# Editing a minibinder against a VOC domain-containing protein

The binder covers a patch of a VOC domain-containing protein where two helices and nearby loops present hydrophobic side chains among charged ones. All structures and binding changes here are computed predictions, not laboratory measurements.

Target: MTDARPDQGPTSGVTPHLTIPSRGASAAVDFYIIAFGAEVLDRRLADDGERLMHAHLRINGSSVMLNDEFPEYSGVQDVRPAGVTLLLQVADPDAWWTRALVVGGAEPVMDMADQFWGDRYGVLRDPFGHTWSIGGPTKGA

Starting binder: MSEKERREKEKAELFELIKKVLKNPESPELLEVVERHSKLSLQDRIDVMKMVWEYAEEEGIEAFEPFEKLVSERSKLFKR

Modelled complex:
Amino acid sequence: MTDARPDQGPTSGVTPHLTIPSRGASAAVDFYIIAFGAEVLDRRLADDGERLMHAHLRINGSSVMLNDEFPEYSGVQDVRPAGVTLLLQVADPDAWWTRALVVGGAEPVMDMADQFWGDRYGVLRDPFGHTWSIGGPTKGA
Amino acid sequence: MSEKERREKEKAELFELIKKVLKNPESPELLEVVERHSKLSLQDRIDVMKMVWEYAEEEGIEAFEPFEKLVSERSKLFKR
């Protein structure tokens, strides 16, 4: 176990660790700050001074980590994310939905709407290819 | 004017228009905001919206409420 870092991240649970294609990780951090109110807990540049080797965000009370692609080590680049949807369960899903789409570059996958199971719910793909769902109670008085 | 200066001016002008829309959602500037924003690069869009978010926090304004109607109307157009 690696100890002694000021930001050790979560010690339990499951933390998403996103890979951002096309050297977009710094832009992704900014996008998540604006769209989802992300708080940056840690941020480390790679030796090239451009790519992020690591970023640790707090979004909606939980940790999300991310980094750029490093094709010189992995042998692949511009990998399209697939098969995962990250759920944001929030009190005001319309506000979160609006913020995410207004930033630019995100696209609806399933429009925000009241669902048969009683929640307000929508799914979007962010500009970096990751899929997020936003859910919460229907807007009440 | 250099390309860098032009981009900064475009972002600054768009930010001023967005502030008007935040004060009045019925503003005719809303359509111009949408048009100008759509022509920016992703990074420039993010930069402008970061300025807007910081402004809204400083002013105690709730989220991007004026844009909820625009987003909802676009969603209706994209329904299956």
């Amino acid at each position: 176990m690696t100890d002694a870092r000021p930001d050790q991240g979560p010690t339990s649970g499951v933390t998403p660790h996103l890979t951002i294609p096309s050297r977009g990780a710094s832009a992704a951090v900014d996008f998540y700050i604006i769209a989802f109110g992300a708080e940056v807990l840690d941020r480390r540049l790679a030796d090239d001074g451009e790519r992020l080797m690591h970023a640790h965000l707090r979004i909606n009370g939980s940790s999300v980590m991310l980094n750029d692609e490093f094709p010189e080590y992995s042998g692949v680049q511009d990998v399209r994310p697939a098969g995962v949807t990250l759920l944001l369960q929030v009190a005001d899903p319309d506000a979160w939905w609006t913020r995410a789409l207004v930033v630019g570059g995100a696209e609806p996958v399933m429009d925000m709407a009241d669902q048969f199971w009683g929640d307000r719910y929508g799914v979007l793909r962010d500009p970096f290819g990751h899929t997020w769902s936003i859910g919460g109670p229907t807007k009440g008085a | 004017m250099s390309e860098k200066e032009r981009r900064e001016k475009e972002k600054a002008e768009l930010f001023e228009l967005i502030k008007k829309v935040l004060k009045n959602p019925e503003s005719p500037e809303l359509l111009e905001v949408v048009e100008r924003h759509s022509k920016l690069s992703l990074q420039d869009r993010i930069d402008v919206m970061k300025m807007v978010w910081e402004y809204a926090e400083e002013e105690g304004i709730e989220a991007f409420e004026p844009f909820e109607k625009l987003v909802s109307e676009r969603s209706k157009l994209f329904k299956r």

Each step edits the template, meaning the best design so far, which stays the same unless edits are said to carry forward. Edited residues belong to the binder, and the residues they touch belong to the target.

## Step 1

Is it worth changing methionine 49, which touches Val102 and Val103, and phenylalanine 64, which touches Arg99, both to leucine?

Probably not; predicted binding looks unchanged. Leu49 keeps the same partners, and Leu64 meets Ala95 and Thr98. The binder shifts, losing its His37 hydrogen bond but resting its Trp53 on Ile34, which may compensate.

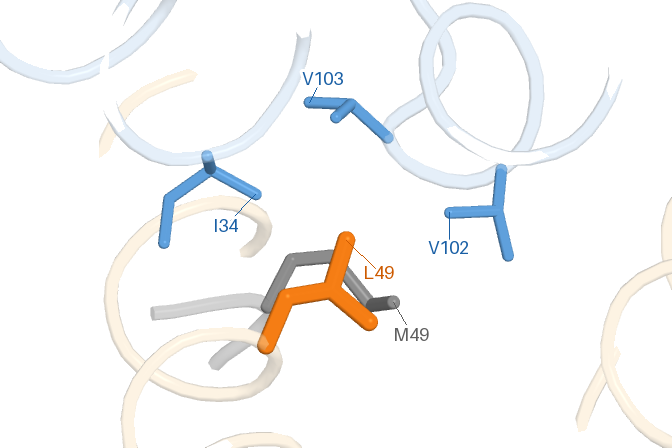
Methionine 49 (gray) to leucine (orange), with target Ile34, Val102 and Val103 (blue). Throughout, dashed lines are the polar contacts of just the one model drawn; the discussion ignores those that don't recur across predictions.

## Step 2

Does changing histidine 37 to valine and valine 71 to serine affect binding, given that His37 hydrogen-bonds to Val103's backbone and Val71 touches Thr98 and Leu101?

It seems to: predicted binding weakens sharply. The binder cannot be placed reliably, and either edit could be responsible.

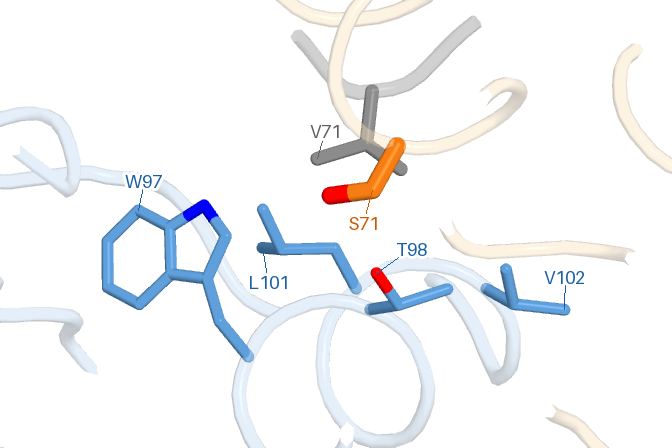
Valine 71 to serine, with target Thr98, Leu101 and Val102.

## Step 3

Does binding survive proline 28 to lysine, in a loop without steady target contact, and serine 75 to arginine, where serine grazes Trp97 and Asp111?

Yes, and it is predicted to improve greatly, so both edits carry forward. Arg75 lies against Pro108 and forms a salt bridge with Asp111, while binder Gln43 gains a hydrogen bond to Asp30. Lys28 finds no partner, so arginine's reach and charge are the likelier explanation, though untested alone.

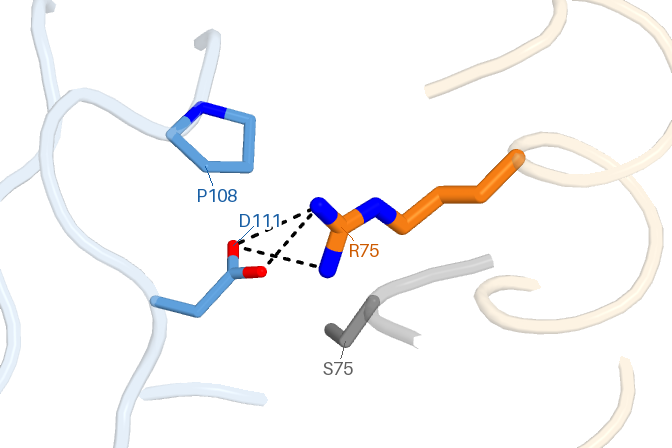
Serine 75 to arginine, with target Pro108 and Asp111.

## Step 4

Is lysine 50 to tyrosine, replacing a side chain that rests on Ile34, worth synthesizing for tighter binding?

No, it is predicted to bind far worse. Tyr50 touches and hydrogen-bonds to Asp30, but the binder shifts and its Met49 leaves Val103. The ring may not fit the original arrangement.

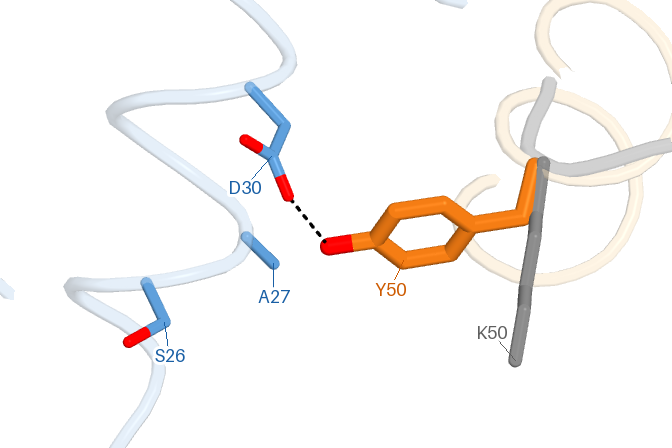
Lysine 50 to tyrosine, with target Ser26, Ala27 and Asp30.

## Step 5

Does histidine 37 to tyrosine matter, at the hydrogen bond to Val103's backbone?

It seems to: modelled binding falls steeply. Tyr37 bonds to the backbones of Val102 and Val103 and leans on Val103, while binder Gln43 loses its bond to Asp30. These contacts do not readily explain so large a loss.

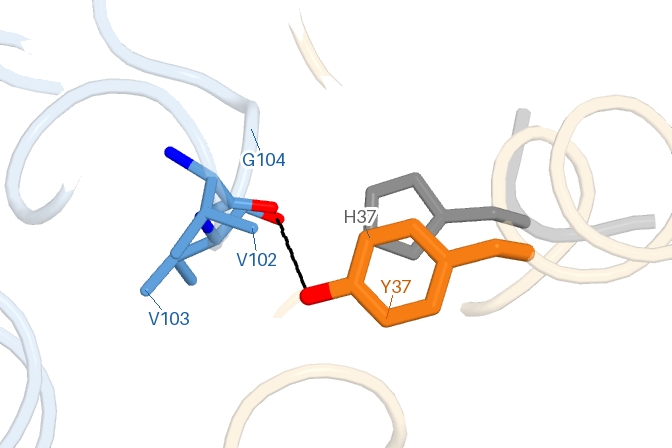
Histidine 37 to tyrosine, with target Val102, Val103 and Gly104.

## Step 6

Does binding withstand lysine 50 to glutamine, against Ile34, plus arginine 75 to leucine, against Pro108 and Asp111?

No, it is expected to weaken greatly. The contacts with Ile34 and Pro108 remain, but the salt bridge disappears. That is a plausible cause, although both edits remove positive charge near target aspartates.

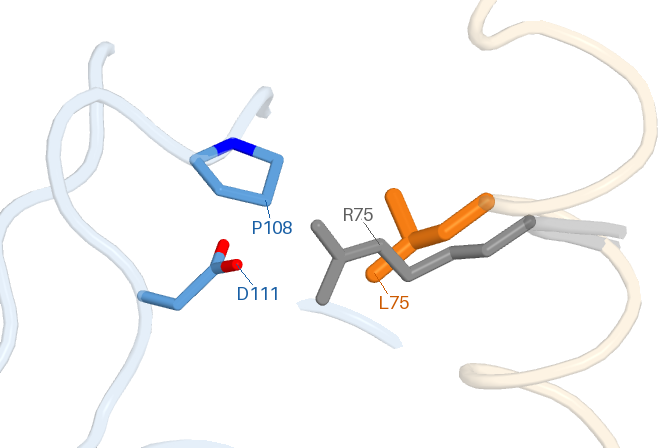
Arginine 75 to leucine, with target Pro108 and Asp111.

## Step 7

Is glutamine 43 to glutamate with isoleucine 46 to lysine worth making, when Gln43 bonds to Asp30 and Ile46 sits against Asp30 and Phe31?

No, computed binding is far worse, with no dependable placement. Likely liabilities are an acid facing Asp30 and a charge against hydrophobic Phe31.

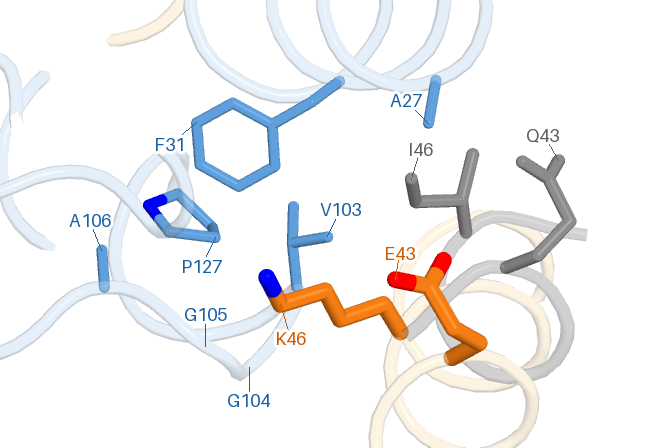
Glutamine 43 to glutamate and isoleucine 46 to lysine, overlaid on the template's pose, with target Ala27, Phe31 and Val103.

## Step 8

Does glutamine 43 to glutamate alone, at the hydrogen bond to Asp30, affect binding?

Apparently so: predicted binding weakens. Glu43 has no steady partner, probably because like charges repel, and binder Met49 loses Val103. The milder loss suggests that Lys46 adds harm in step 7.

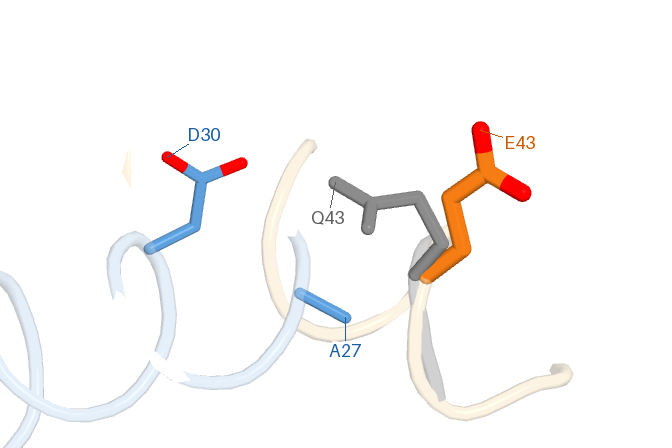
Glutamine 43 to glutamate, with target Ala27 and Asp30.

## Step 9

Does binding survive isoleucine 46 to alanine and phenylalanine 67 to glutamine, where Ile46 covers Asp30 and Phe31 and Phe67 covers Val102?

No, it weakens greatly in the prediction. The binder sits differently, with Ala46 disengaged and Gln67 against target Asn60. Removing two hydrophobic anchors probably undermines the original fit.

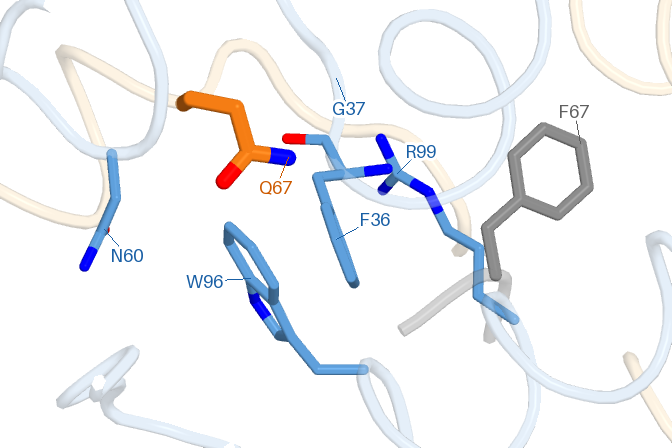
Phenylalanine 67 to glutamine, with target Phe36, Asn60 and Trp96.

## Step 10

Is methionine 49 to leucine, against Val102 and Val103, worth pairing with lysine 50 to arginine, against Ile34?

No, expected binding is much weaker. The binder adopts another pose, with Leu49 on Ala27 and Phe31 and Arg50 lacking steady contact. Leu49 is tolerated in step 1, which casts suspicion on arginine, though the background differs.

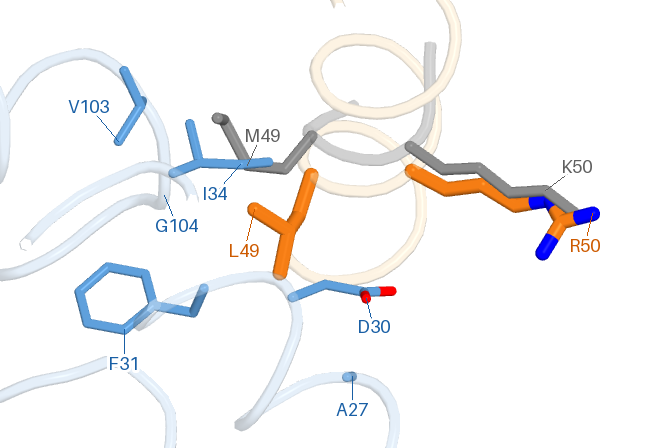
Methionine 49 to leucine and lysine 50 to arginine, with target Ala27, Phe31 and Ile34.

## Step 11

Do glutamate 68 to aspartate and leucine 70 to histidine affect binding, given that Glu68 only brushes Thr98 and Leu70 rests on Val102?

They seem to: predicted binding drops sharply, and the binder's position becomes uncertain. Polar histidine may suit Val102 poorly, but the shorter acid could also contribute.

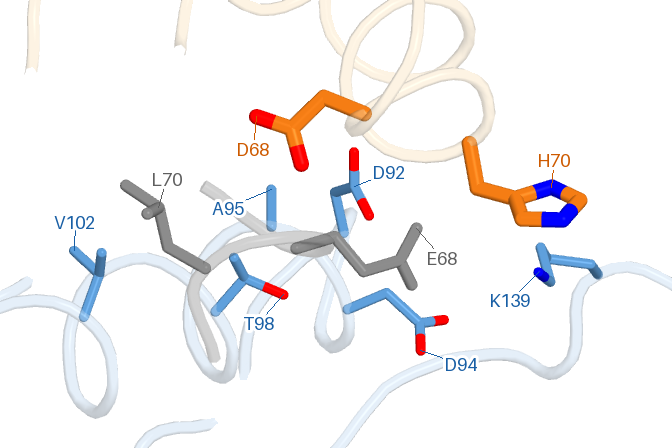
Glutamate 68 to aspartate and leucine 70 to histidine, overlaid on the template's pose, with target Thr98 and Val102.

## Step 12

Does binding survive phenylalanine 64 to glutamine, which removes a ring lying on Asp94, Ala95 and Thr98?

Yes, predicted binding improves, and the edit carries forward. Gln64 hydrogen-bonds to Asp94's backbone and to Thr98 while still resting against the latter, so an amide seems to suit this polar spot. Binder Trp53 replaces Lys50 against Ile34.

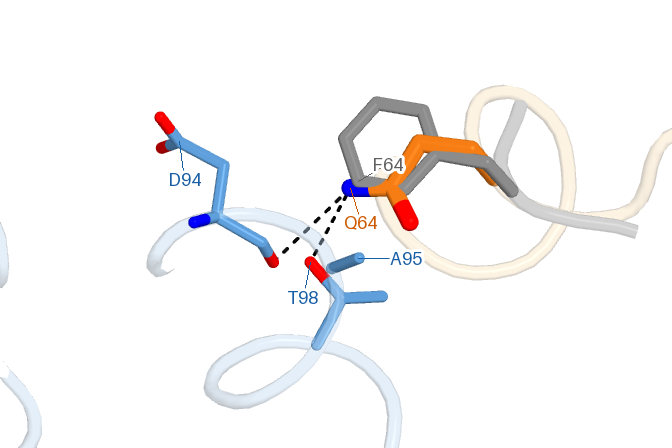
Phenylalanine 64 to glutamine, with target Asp94, Ala95 and Thr98.

## Step 13

Is arginine 45 to tyrosine, against Gly104, worth combining with glutamine 64 to leucine, at the bonds to Asp94 and Thr98?

No, modelled binding is far worse, and no trustworthy pose emerges. Leucine cannot make glutamine's side-chain hydrogen bonds, but it is tolerated in step 1, so tyrosine may share the blame.

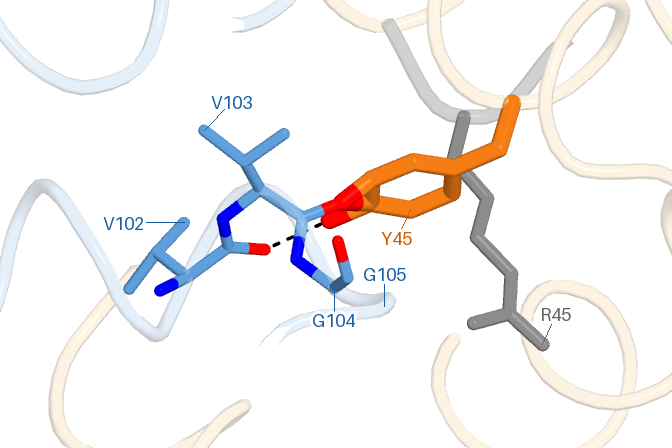
Arginine 45 to tyrosine, with target Val103, Gly104 and Gly105.

## Step 14

Does phenylalanine 67 to glutamate, replacing the ring on Val102, change binding?

It seems to: computed binding weakens greatly. The binder docks differently and Glu67 holds no steady contact, probably because burying a charge against valine is costly.

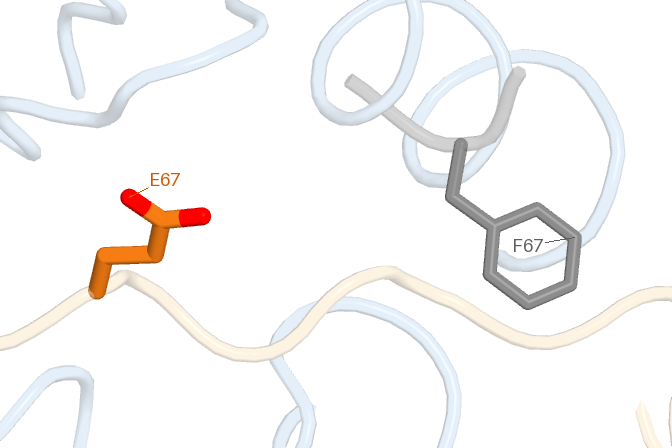
Phenylalanine 67 to glutamate, with no target residue near enough to draw.

## Step 15

Does binding stay intact after tryptophan 53 to glutamate, against Ile34 and Arg99, and glutamate 68 to asparagine, against Thr98?

No, it is predicted to weaken. Glu53 keeps Ile34 and forms a salt bridge with Arg99, and Asn68 hydrogen-bonds to Thr98. However, binder Gln64 loses its Asp94 bond and its packing against Thr98. The new polar contacts apparently cannot offset this and the missing ring.

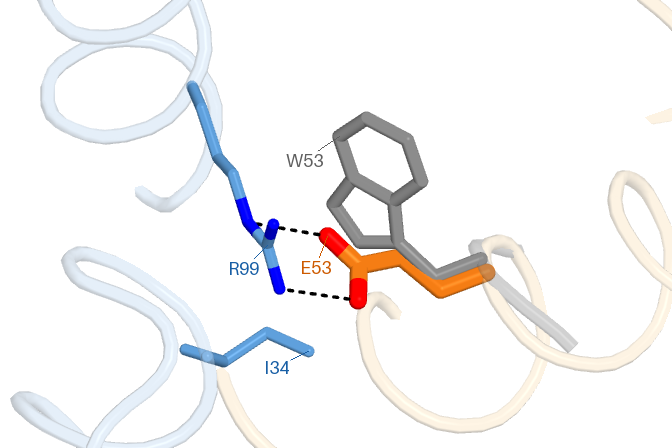
Tryptophan 53 to glutamate, with target Ile34 and Arg99.

## Step 16

Is arginine 45 to glutamine with tryptophan 53 to phenylalanine worth synthesizing, when Arg45 touches Gly104 and Trp53 touches Ile34 and Arg99?

Yes, likely so: predicted binding improves, and both edits carry forward. Gln45 only skims Val103, Gly104 and Gly105. Phe53 keeps tryptophan's partners and adds Val102 and Val103, while binder Lys50 regains Ile34. The smaller ring may fit better, though neither edit is tested alone.

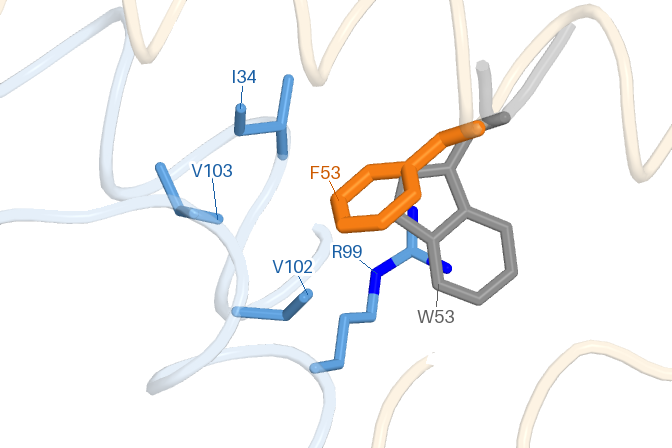
Tryptophan 53 to phenylalanine, with target Ile34, Arg99, Val102 and Val103.

## Step 17

Do histidine 37 to leucine, at the Val103 backbone bond, and phenylalanine 53 to aspartate, amid Ile34, Arg99, Val102 and Val103, affect binding?

They appear to: expected binding is far weaker. Leu37 has no steady partner, and Asp53 makes only a salt bridge with Arg99. Binder Ile46 loses Ile34, and binder Arg74 its bond to Leu101's backbone. These losses seem to outweigh the gains, which include binder Lys50 pairing with Asp30 and binder Gln64 touching Ala95.

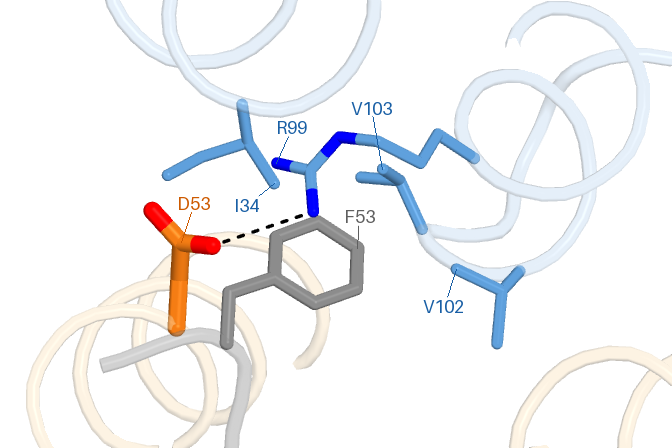
Phenylalanine 53 to aspartate, with target Ile34, Arg99, Val102 and Val103.

## Step 18

Does binding survive glutamine 45 to tyrosine, where glutamine lightly meets Val103, Gly104 and Gly105?

No, predicted binding weakens greatly. Tyr45 rests on Gly104, which does not explain the loss. A bulky ring may suit this loop poorly, consistent with step 13.

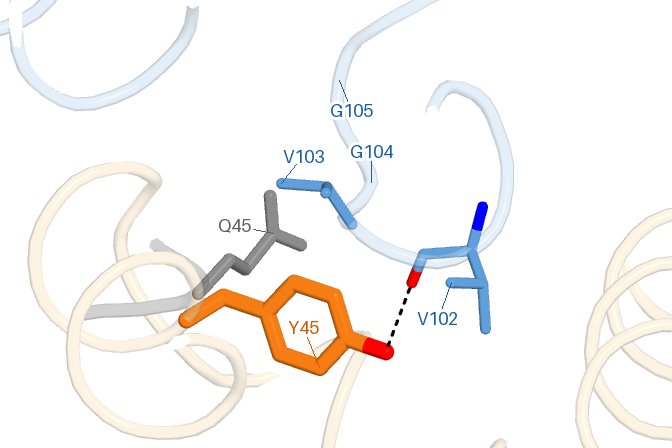
Glutamine 45 to tyrosine, with target Val103, Gly104 and Gly105.

## What does this target want from a binder?

The best design comes from step 16 and is predicted to bind far better than the start, with a confidently modelled interface. It carries proline 28 to lysine, arginine 45 to glutamine, tryptophan 53 to phenylalanine, phenylalanine 64 to glutamine and serine 75 to arginine.

Final binder: MSEKERREKEKAELFELIKKVLKNPESKELLEVVERHSKLSLQDQIDVMKMVFEYAEEEGIEAQEPFEKLVSERRKLFKR

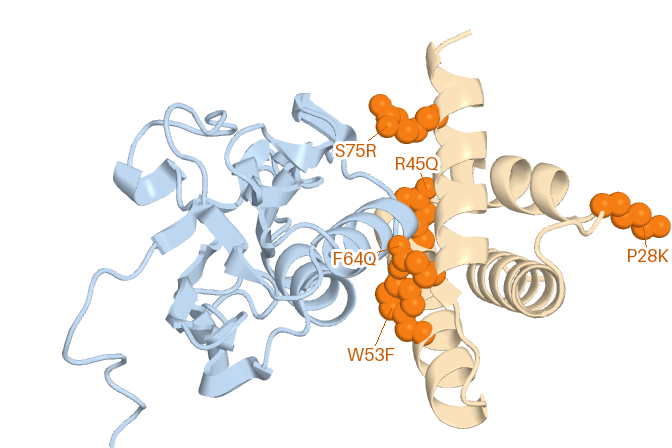
The final complex, with the target pale blue, the binder pale orange and side chains that differ from the start as orange spheres.

The predictions favor a hydrophobic center. Binder Ile46, Met49, Phe53, Phe67, Leu70 and Val71 together cover target Phe31, Ile34 and Leu101 through Val103, while binder Leu42 covers Pro127 and Phe128.

Around it they favor well-matched polar groups on the binder: His37 and Arg74 for the target's backbone, neutral Gln43 for Asp30, Gln64 for Asp94 and Thr98, and positive Arg75 for Asp111. Lysine fares best at binder position 50.

They disfavor tyrosine at binder positions 37, 45 and 50 and glutamate at 43 and 67. Paired edits also argue, less firmly, against lysine at 46 and acids at 53, even when those acids gain a salt bridge.